Substitutions in a minibinder against a bacterial heme NO-binding domain

A phenylalanine projecting from one of the target's helices lay at the centre of the site, flanked by other nonpolar side chains, with the edge of a sheet to one side. The target was a bacterial heme NO-binding domain-containing protein, and the binder was a 71-residue miniprotein that met it mainly through two helices. Every structure described here is a computed model, and every effect on binding is a prediction rather than a measurement.

Target sequence: MKGLIFNLLEEFLTARCGEKEYELILADCQLITAEPSLMVGPGSYPDQDFTAIVASAANRLSLSPGELLREVGRALIPLLASRYPQFFSPSKHPREFFSTLNFIHHLEVKKLYKDAELPRFHCENKTDGSLLVSYLSSRGLCHLFSGLIDGVADHYQTPLSQRQLACLGDGQPECLFEISFDDSA

Starting binder sequence: QPYYALPSEEDRKDYLEFAMENIKEMRKRGYSKNSLKAIFKAGMKLYIYFFGGDELLKKAEKEFEKWLKEQ

This is the structural model for those sequences.
């Protein structure tokens, strides 16, 4: 996971509960990264460290990890849009934005990594006008992606509803969402 | 601008190769031709936004159309 995401998580948690509580959240973690306060935006750090910080924060805030992840995901979008408006401005609608995710990810991964990952996001336009979006990630991050969907709706001021469909139990974690837009005229 | 300073021909080719690999993987997973068209169009719109239109783009669009007809 990119150091940028960790930096934004720190920003969110500090705003939510204060700097002292954020320090206590970190103190309760056993992180793989030796110096989490030195994480740099372009860097890459274990996904396990992200989930550990979220679990510690959720415990201290009396939330489930899923509830906190969804709050985090929603809050990440305005932070990302402020820092990287060039990734949001080409699109005018959440449907269009979600179709660009693999390309944005590829552009970012190529800058930071020698070996680009295969596409992690897939979109299918259904005939009823709904959008199927899948995210190939660990099971613990589906709630984060659900929050990102909410934040994208907020950013483009386009109401949507979402329903997480059942994940496949084949040992390859996939977050699958059905998204409906209220675009009826 | 640490993200998109002076794009090279190598960067443009890499993007377009990724676009076709992404589309072919989606087809293997059973995505409809209409979804493939929409995703490819979104990718090429983003290409123009960051790199500008060029002969590599025109070639990639022709290759996609030819490949899609064979599906």
């Amino acid at each position: 996971m990119k150091g940028l995401i960790f930096n934004l998580l720190e920003e969110f948690l500090t705003a939510r509960c204060g700097e002292k509580e954020y320090e206590l959240i970190l103190a309760d973690c056993q992180l793989i990264t030796a110096e989490p306060s030195l994480m740099v935006g372009p860097g890459s750090y274990p996904d396990q460290d992200f989930t550990a910080i979220v679990a510690s924060a959720a415990n201290r805030l009396s939330l489930s990890p899923g509830e906190l992840l969804r709050e985090v995901g929603r809050a990440l979008i305005p932070l990302l849009a402020s820092r990287y408006p060039q990734f949001f401005s080409p699109s005018k609608h959440p449907r269009e934005f979600f179709s660009t995710l693999n390309f944005i990810h590829h552009l970012e991964v190529k800058k930071l990594y020698k070996d680009a990952e295969l596409p992690r996001f897939h979109c299918e336009n259904k005939t009823d006008g709904s959008l199927l979006v899948s995210y190939l990630s660990s099971r613990g991050l589906c709630h984060l992606f659900s929050g990102l969907i909410d934040g994208v709706a907020d950013h483009y001021q386009t109401p949507l509803s979402q329903r997480q469909l059942a994940c496949l139990g084949d040992g390859q974690p996939e977050c699958l969402f059905e998204i409906s837009f209220d675009d009826s005229a | 601008q640490p993200y998109y300073a002076l794009p090279s021909e190598e960067d443009r080719k890499d993007y377009l190769e990724f676009a076709m690999e992404n589309i072919k993987e989606m087809r293997k997973r059973g995505y409809s031709k209409n979804s493939l068209k929409a995703i490819f169009k979104a990718g090429m719109k983003l290409y123009i936004y960051f790199f500008g239109g060029d002969e590599l783009l025109k070639k990639a669009e022709k290759e996609f159309e030819k490949w899609l007809k064979e599906q």

The central phenylalanine was target F103, against which binder Y15, F18, A19, I39 and L46 initially rested. Each mutant carried two substitutions in the binder and was compared with the current lead, the best design up to that point.

Mutant 1. R was changed to T at position 29, in the first helix, and L to V at position 46, in the second. R29 had rested on target H122, and L46 on target P90 and F103. Predicted binding was weaker than for the starting design. T29 found no lasting partner, while V46 touched target T100 and I104 in place of P90 and F103. The shorter valine may have been unable to span this nonpolar patch, although the change at 29 could also have contributed.

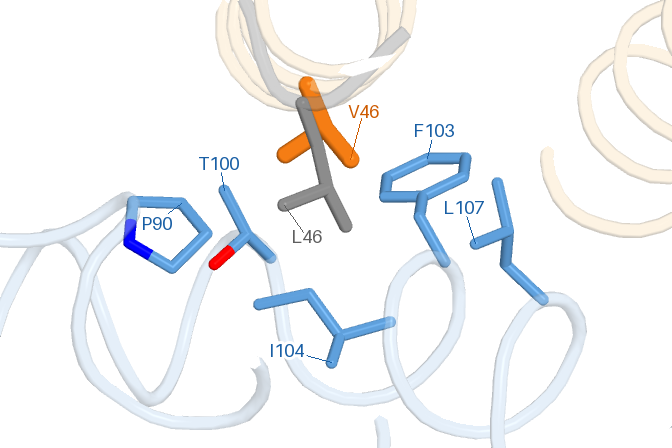
L to V at binder position 46 near target P90, T100, F103, I104 and L107, with the old side chain gray, the new one orange and target residues blue. These views use one predicted model apiece and draw its polar contacts as dashes; only those that persist from model to model count as bonds in the text.

Mutant 2. The substitutions were Y to D at position 15, in the first helix, and L to Y at position 46. Y15 had covered target F103 and L107, and L46 had met P90 and F103. Predicted binding was greatly reduced, and the binder could not be placed reliably. Aspartate would bring a charge to a nonpolar surface and tyrosine would add bulk nearby, so either could have been responsible.

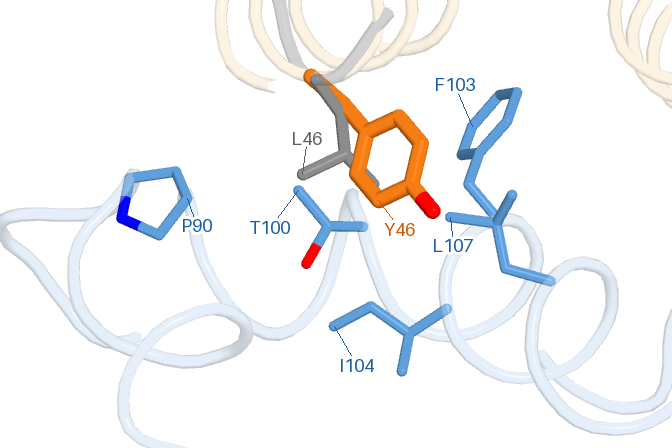
L to Y at position 46, overlaid on the earlier design's pose, with target P90, T100, F103, I104 and L107.

Mutant 3. This combined Y to M at position 4, in the N-terminal loop, with N to D at position 34, in the second helix. Y4 had lain against target F87, L107 and K111, whereas N34 had no regular contact. Predicted binding improved, and this became the current lead. Neither new residue engaged the target persistently. Elsewhere, binder R29 moved from target H122 to L136, and binder S35 lost its hydrogen bond to the backbone of target N125. These contacts did not explain the gain.

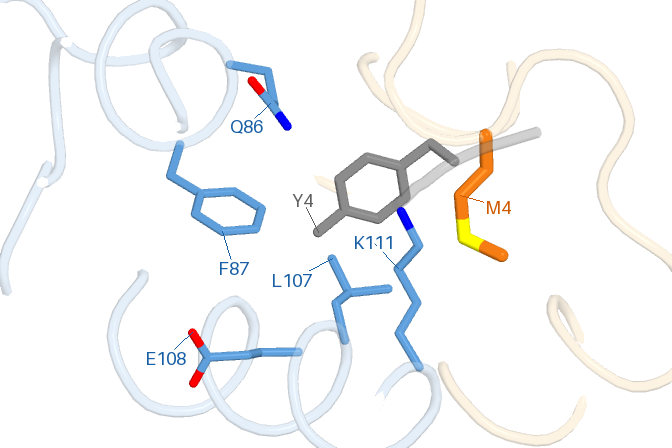
Y to M at position 4, with target Q86, F87, L107, E108 and K111.

Mutant 4. Two second-helix residues were replaced, L to E at position 46 and F to V at position 50. In the current lead, L46 touched target P90, T100 and F103, and F50 touched Q86, F87 and L107. Predicted binding was much weaker, with no dependable model of the complex. Burying a carboxylate is costly, and valine covers far less surface than phenylalanine, so the pair probably disrupted the nonpolar centre of the interface.

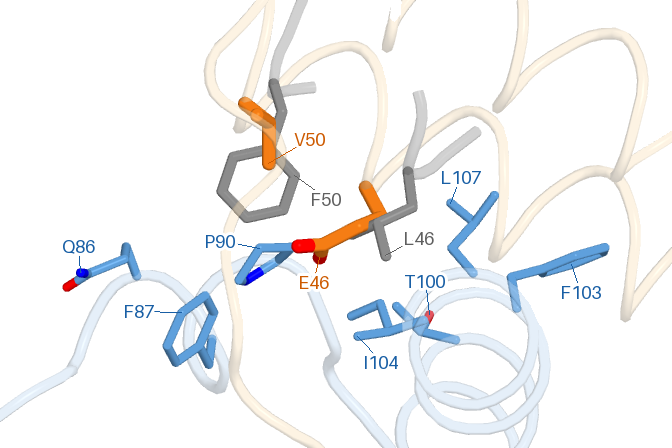
L to E at position 46 and F to V at position 50, with target Q86, F87, P90, T100, F103, I104 and L107.

Mutant 5. R to E at position 29 accompanied L to Y at position 46. R29 had contacted target L136 and formed a salt bridge with E174, while L46 sat among P90, T100 and F103. The pair reduced predicted binding. E29 only grazed target H122. Y46 lay against F87, P90, T100 and I104 and hydrogen-bonded to S91 and the F87 backbone, but no longer met F103. The new bonds may not have made up for losing that contact and the salt bridge.

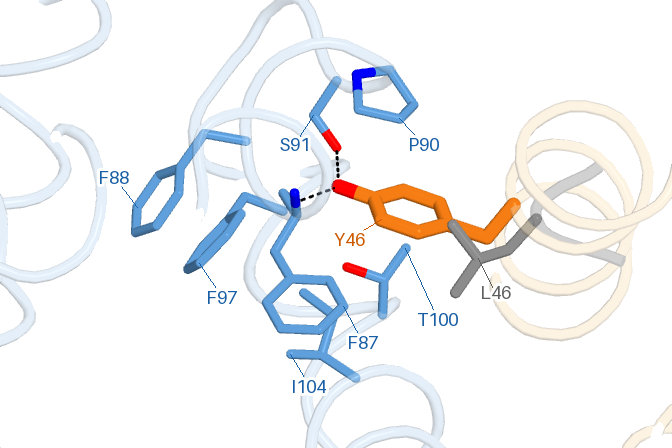
L to Y at position 46, with target F87, F88, P90, S91, F97, T100 and I104.

Mutant 6. Both substitutions were in the first helix, F to L at position 18 and R to N at position 29. F18 had spanned target N102, F103 and H106, and R29 had reached L136 and E174. Predicted binding fell sharply, and the binder's position became uncertain. Leucine is nonpolar but lacks the broad, flat face of a ring, which may matter beside F103 and H106. Its effect could not be separated from removal of the arginine.

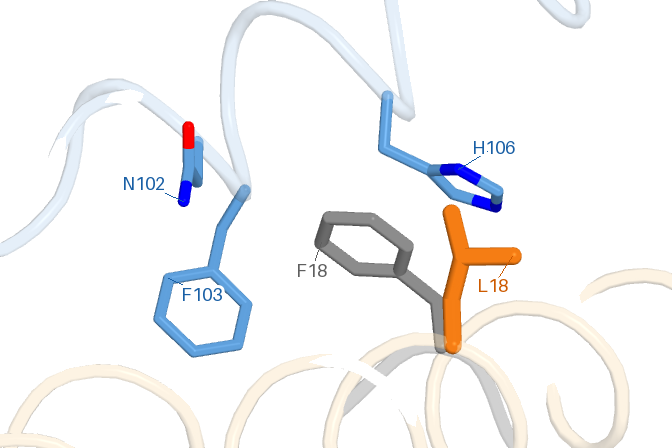
F to L at position 18, overlaid on the earlier design's pose, with target N102, F103 and H106.

Mutant 7. S to N at position 32, in the loop between the helices, was paired with L to Y at position 46. S32 had brushed target E124, and L46 had contacted P90, T100 and F103. Predicted binding was far weaker. N32 hydrogen-bonded to the backbone of target N125, while Y46 repeated the contacts seen in mutant 5, again missing F103. Tyrosine had now accompanied a loss with three different partner substitutions, which suggested that it fitted poorly despite its hydrogen bonds.

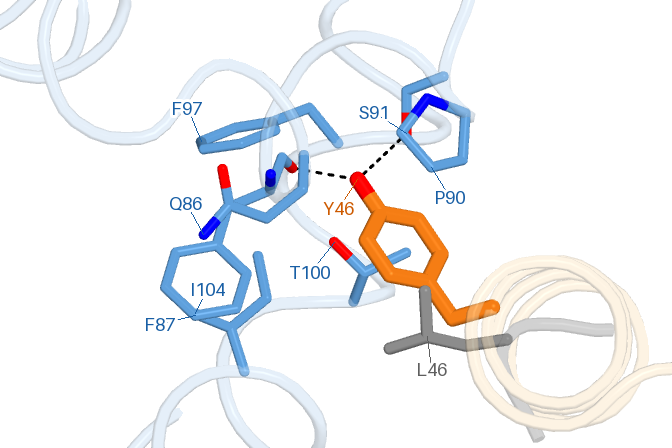
L to Y at position 46, with target Q86, F87, P90, S91, F97, T100 and I104.

Mutant 8. The changes were D to E at position 14, in the first helix, and Y to F at position 49, in the second. D14 had a hydrogen bond to target H106 and a salt bridge to K110. Y49 had rested on target P90 and hydrogen-bonded to S89. Predicted binding was reduced. E14 kept only a marginal contact with H106, and F49 lay on Q86 and P90 without a hydroxyl to offer S89. Both substitutions were conservative, yet each removed polar interactions, the likely cause of the decline.

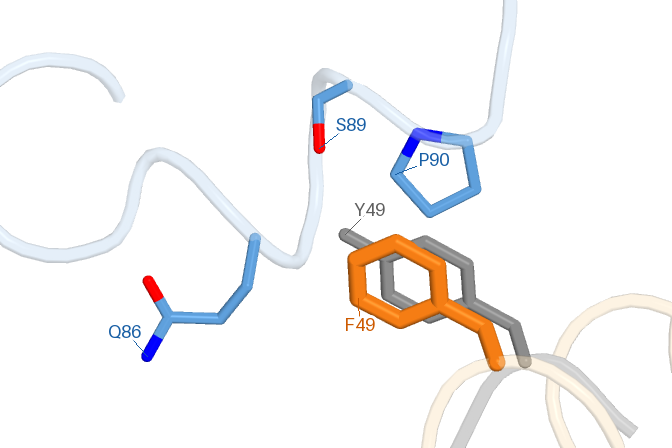
Y to F at position 49, with target Q86, S89 and P90.

Mutant 9. Here R to H at position 29 was combined with A to Y at position 42, in the second helix. R29 had contacted target L136 and E174, and A42 had sat just within reach of S99 and T100. A large drop in predicted binding followed, and no trustworthy bound arrangement emerged. The alanine faced the target helix, where a tyrosine may have had too little room. Histidine at 29 would also be unlikely to preserve the salt bridge.

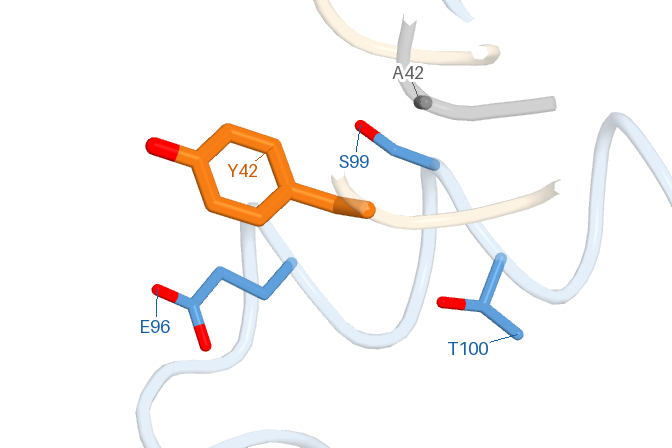
A to Y at position 42, with target E96, S99 and T100.

Mutant 10. L to H at position 46 was tested with Y to F at position 49. L46 had touched target P90, T100 and F103, and Y49 had engaged S89 and P90. Predicted binding was much reduced, and the model left the docking unresolved. A polar imidazole was plausibly a poor match for the nonpolar surroundings of position 46, and the missing hydroxyl at 49 may have added to the cost.

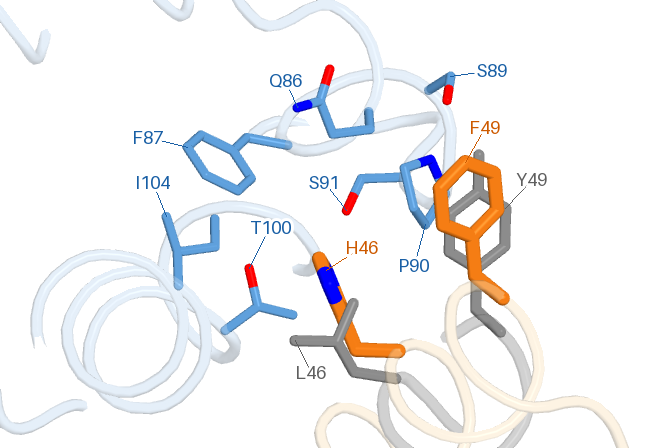
L to H at position 46 and Y to F at position 49, with target Q86, F87, S89, P90, S91, T100 and I104.

Mutant 11. This carried K to E at position 28, in the first helix, and I to T at position 39, in the second. K28 had no lasting contact, and I39 had leaned on target S99 and F103. Predicted binding was stronger, making this the current lead. E28 stayed clear of the target, and T39 retained the F103 contact. Binder A19 now met F103, Y31 met target C123, and S32 formed a backbone hydrogen bond with target E124. The smaller threonine may have let the helices settle closer, but the charge reversal at 28 could also have helped.

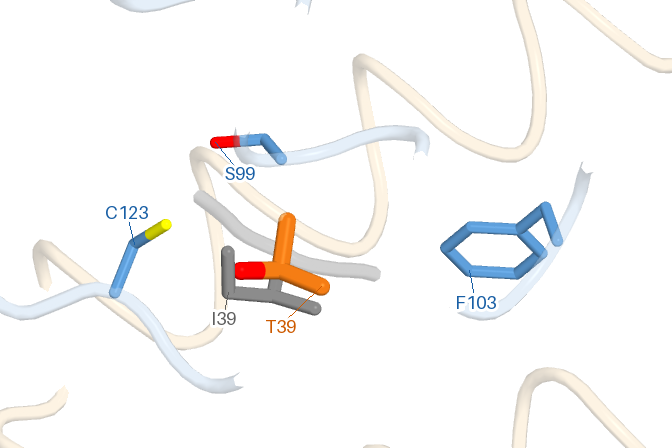
I to T at position 39, with target S99, F103 and C123.

Mutant 12. The second helix received K to Y at position 45 and F to E at position 51. K45 had formed a salt bridge with target E96 and a hydrogen bond to the P90 backbone, and F51 had touched L107. Predicted binding was substantially weaker. Y45 made only glancing contact with P90, and E51 held no contact. The loss of a charge pair together with a nonpolar contact offered a reasonable explanation, though their shares were unknown.

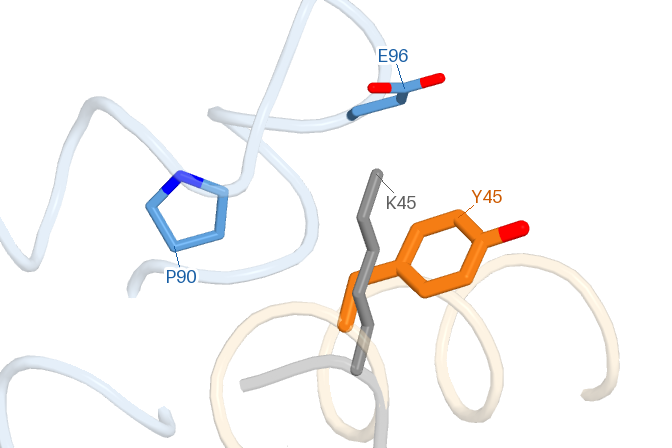
K to Y at position 45, with target P90 and E96.

Mutant 13. The substitutions were R to L at position 29 and L to W at position 46. In the current lead, R29 only skimmed target H122 and L136, and L46 contacted P90 and F103. Predicted binding was reduced by a wide margin. L29 remained at the fringe of H122, while W46 reached F87, P90, T100, I104 and L107 but not F103. Like tyrosine, the rigid ring may have been too bulky to seat well, however much surface it touched.

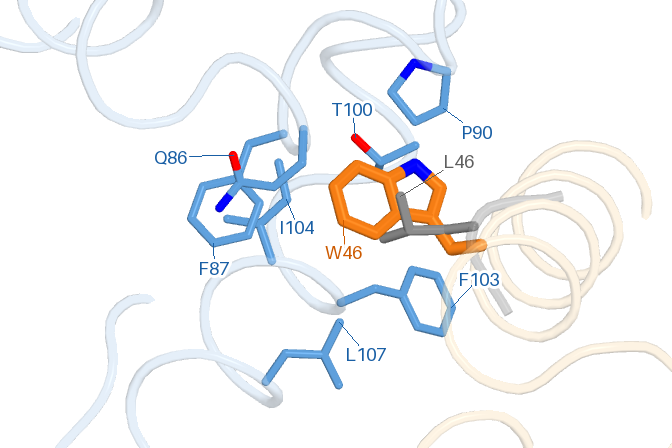
L to W at position 46, with target Q86, F87, P90, T100, F103, I104 and L107.

Mutant 14. Y to H at position 3, in the N-terminal loop, was joined by F to S at position 18. Y3 had lain against target Q86 and hydrogen-bonded to it, and F18 had covered N102, F103 and H106. The result was weaker predicted binding. H3 scarcely reached target K111. S18 hydrogen-bonded to H106 but left N102 and F103, and binder D14 packed less against target K110. The hydrogen bond was probably a poor exchange for the ring, although position 3 had also lost its partner.

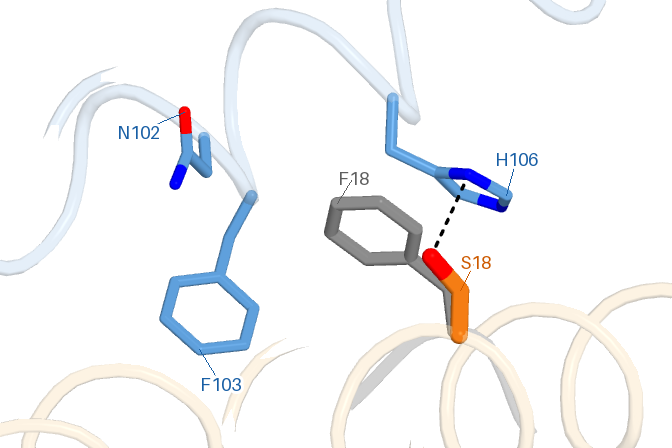
F to S at position 18, with target N102, F103 and H106.

Mutant 15. Two loop residues were changed, Y to I at position 3 and Y to K at position 31. Y3 had engaged target Q86, and Y31 had lain along the strand residues H122, C123 and E124. Predicted binding was essentially unchanged, and the current lead was retained. I3 had no persistent contact, and K31 hydrogen-bonded to target S134. Binder E25 and R29 gained contacts with H122, which may have compensated. Neither tyrosine appeared essential.

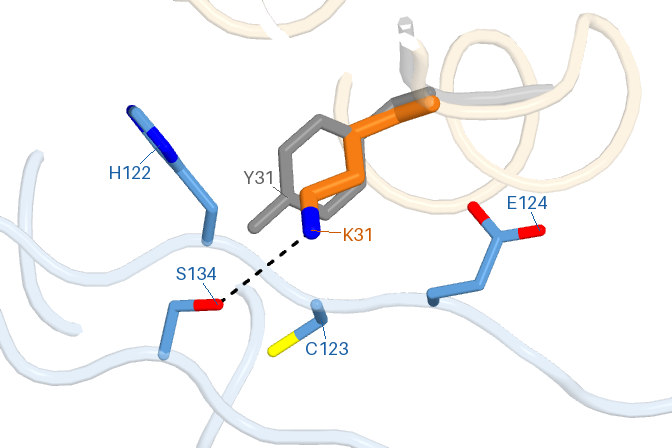
Y to K at position 31, with target H122, C123, E124 and S134.

Mutant 16. N to L at position 22, in the first helix, was combined with Y to K at position 31. N22 had hydrogen-bonded to target N102 and R120, and Y31 had contacted H122, C123 and E124. Predicted binding stayed about level, so the current lead was kept. L22 rested on N102 and F103, K31 lay along H122 and E124, and binder E25 and R29 again engaged H122. Nonpolar contact at 22 may have offset the lost hydrogen bonds.

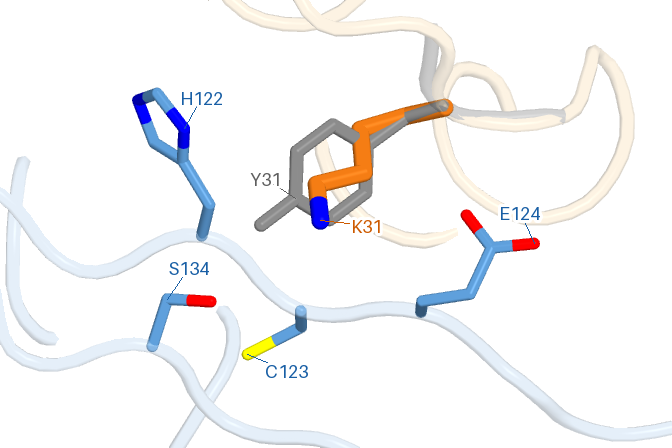
Y to K at position 31, with target H122, C123, E124 and S134.

Mutant 17. This paired L to N at position 6, in the N-terminal loop, with L to M at position 46. L6 had no regular contact, and L46 touched target P90 and F103. Predicted binding was improved, and the mutant became the current lead. N6 remained off the target. M46 kept P90 and F103 and added T100, I104 and L107, while binder Y49 traded its hydrogen bond with target S89 for simple contact. A flexible, unbranched side chain probably filled the patch better, though a contribution from N6 was not excluded.

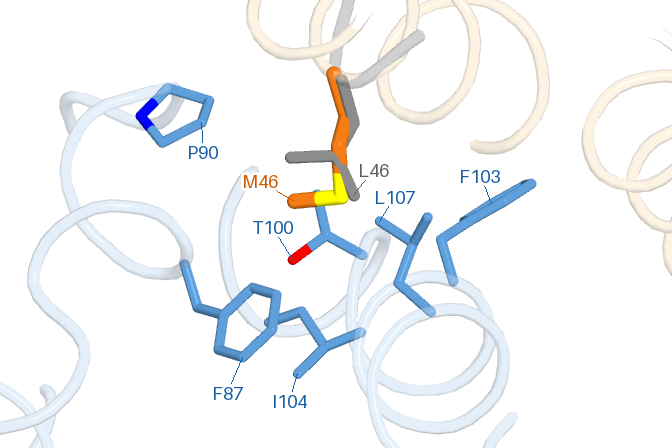
L to M at position 46, with target F87, P90, T100, F103, I104 and L107.

Mutant 18. The substitutions were F to M at position 18 and A to L at position 42. F18 had touched target N102, F103 and H106, and A42 had touched S99. Predicted binding was weaker. M18 kept F103 and H106 but lost N102, and L42 met target E96 instead of S99. Binder D14 lost its hydrogen bond to H106, A19 left F103, and M46 left P90. These scattered losses suggested that the larger residue at 42, the missing ring at 18, or both had shifted the binder.

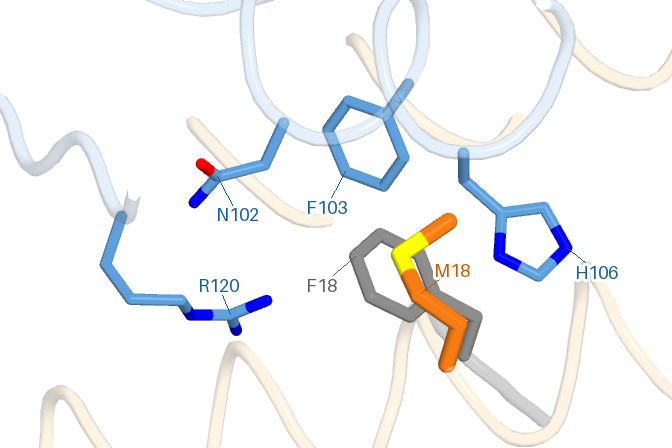
F to M at position 18, with target N102, F103, H106 and R120.

The best design overall was mutant 17, with far stronger predicted binding than the start and a confidently modelled interface. It carried Y to M at position 4, L to N at 6, K to E at 28, N to D at 34, I to T at 39 and L to M at 46.

Final binder sequence: QPYMANPSEEDRKDYLEFAMENIKEMRERGYSKDSLKATFKAGMKMYIYFFGGDELLKKAEKEFEKWLKEQ

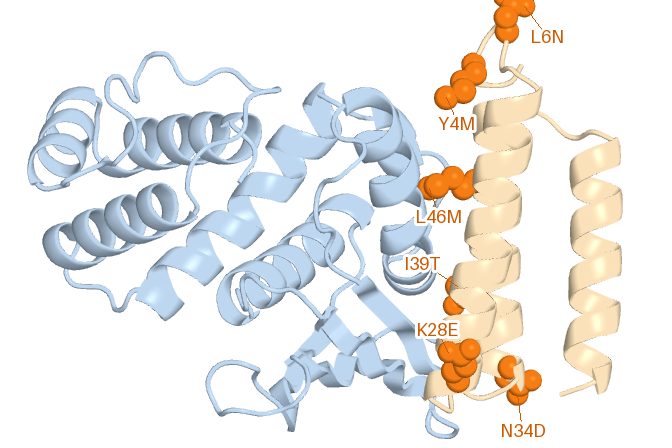
The final complex, with the target pale blue, the binder pale orange and side chains that differ from the start as orange spheres.

Because substitutions came in pairs, the preferences at single positions remained inferences. The predictions favored a nonpolar centre around target F103 and L107, with aromatic residues at binder positions 15, 18 and 50, a nonpolar one at 51, and methionine at 46 reaching from target P90 to L107. They favored small residues at 39 and 42, facing the target helix. At the rim, they favored aspartate at 14 for target H106 and K110, lysine at 45 for E96, and tyrosine at 49 beside S89 and P90. The N-terminal loop and positions 22 and 31 appeared more tolerant. The changes to avoid, on these predictions, were short, charged or ring-bearing residues at 46, bulk at 42, removal of the rings at the centre, and loss of the salt bridges at the rim.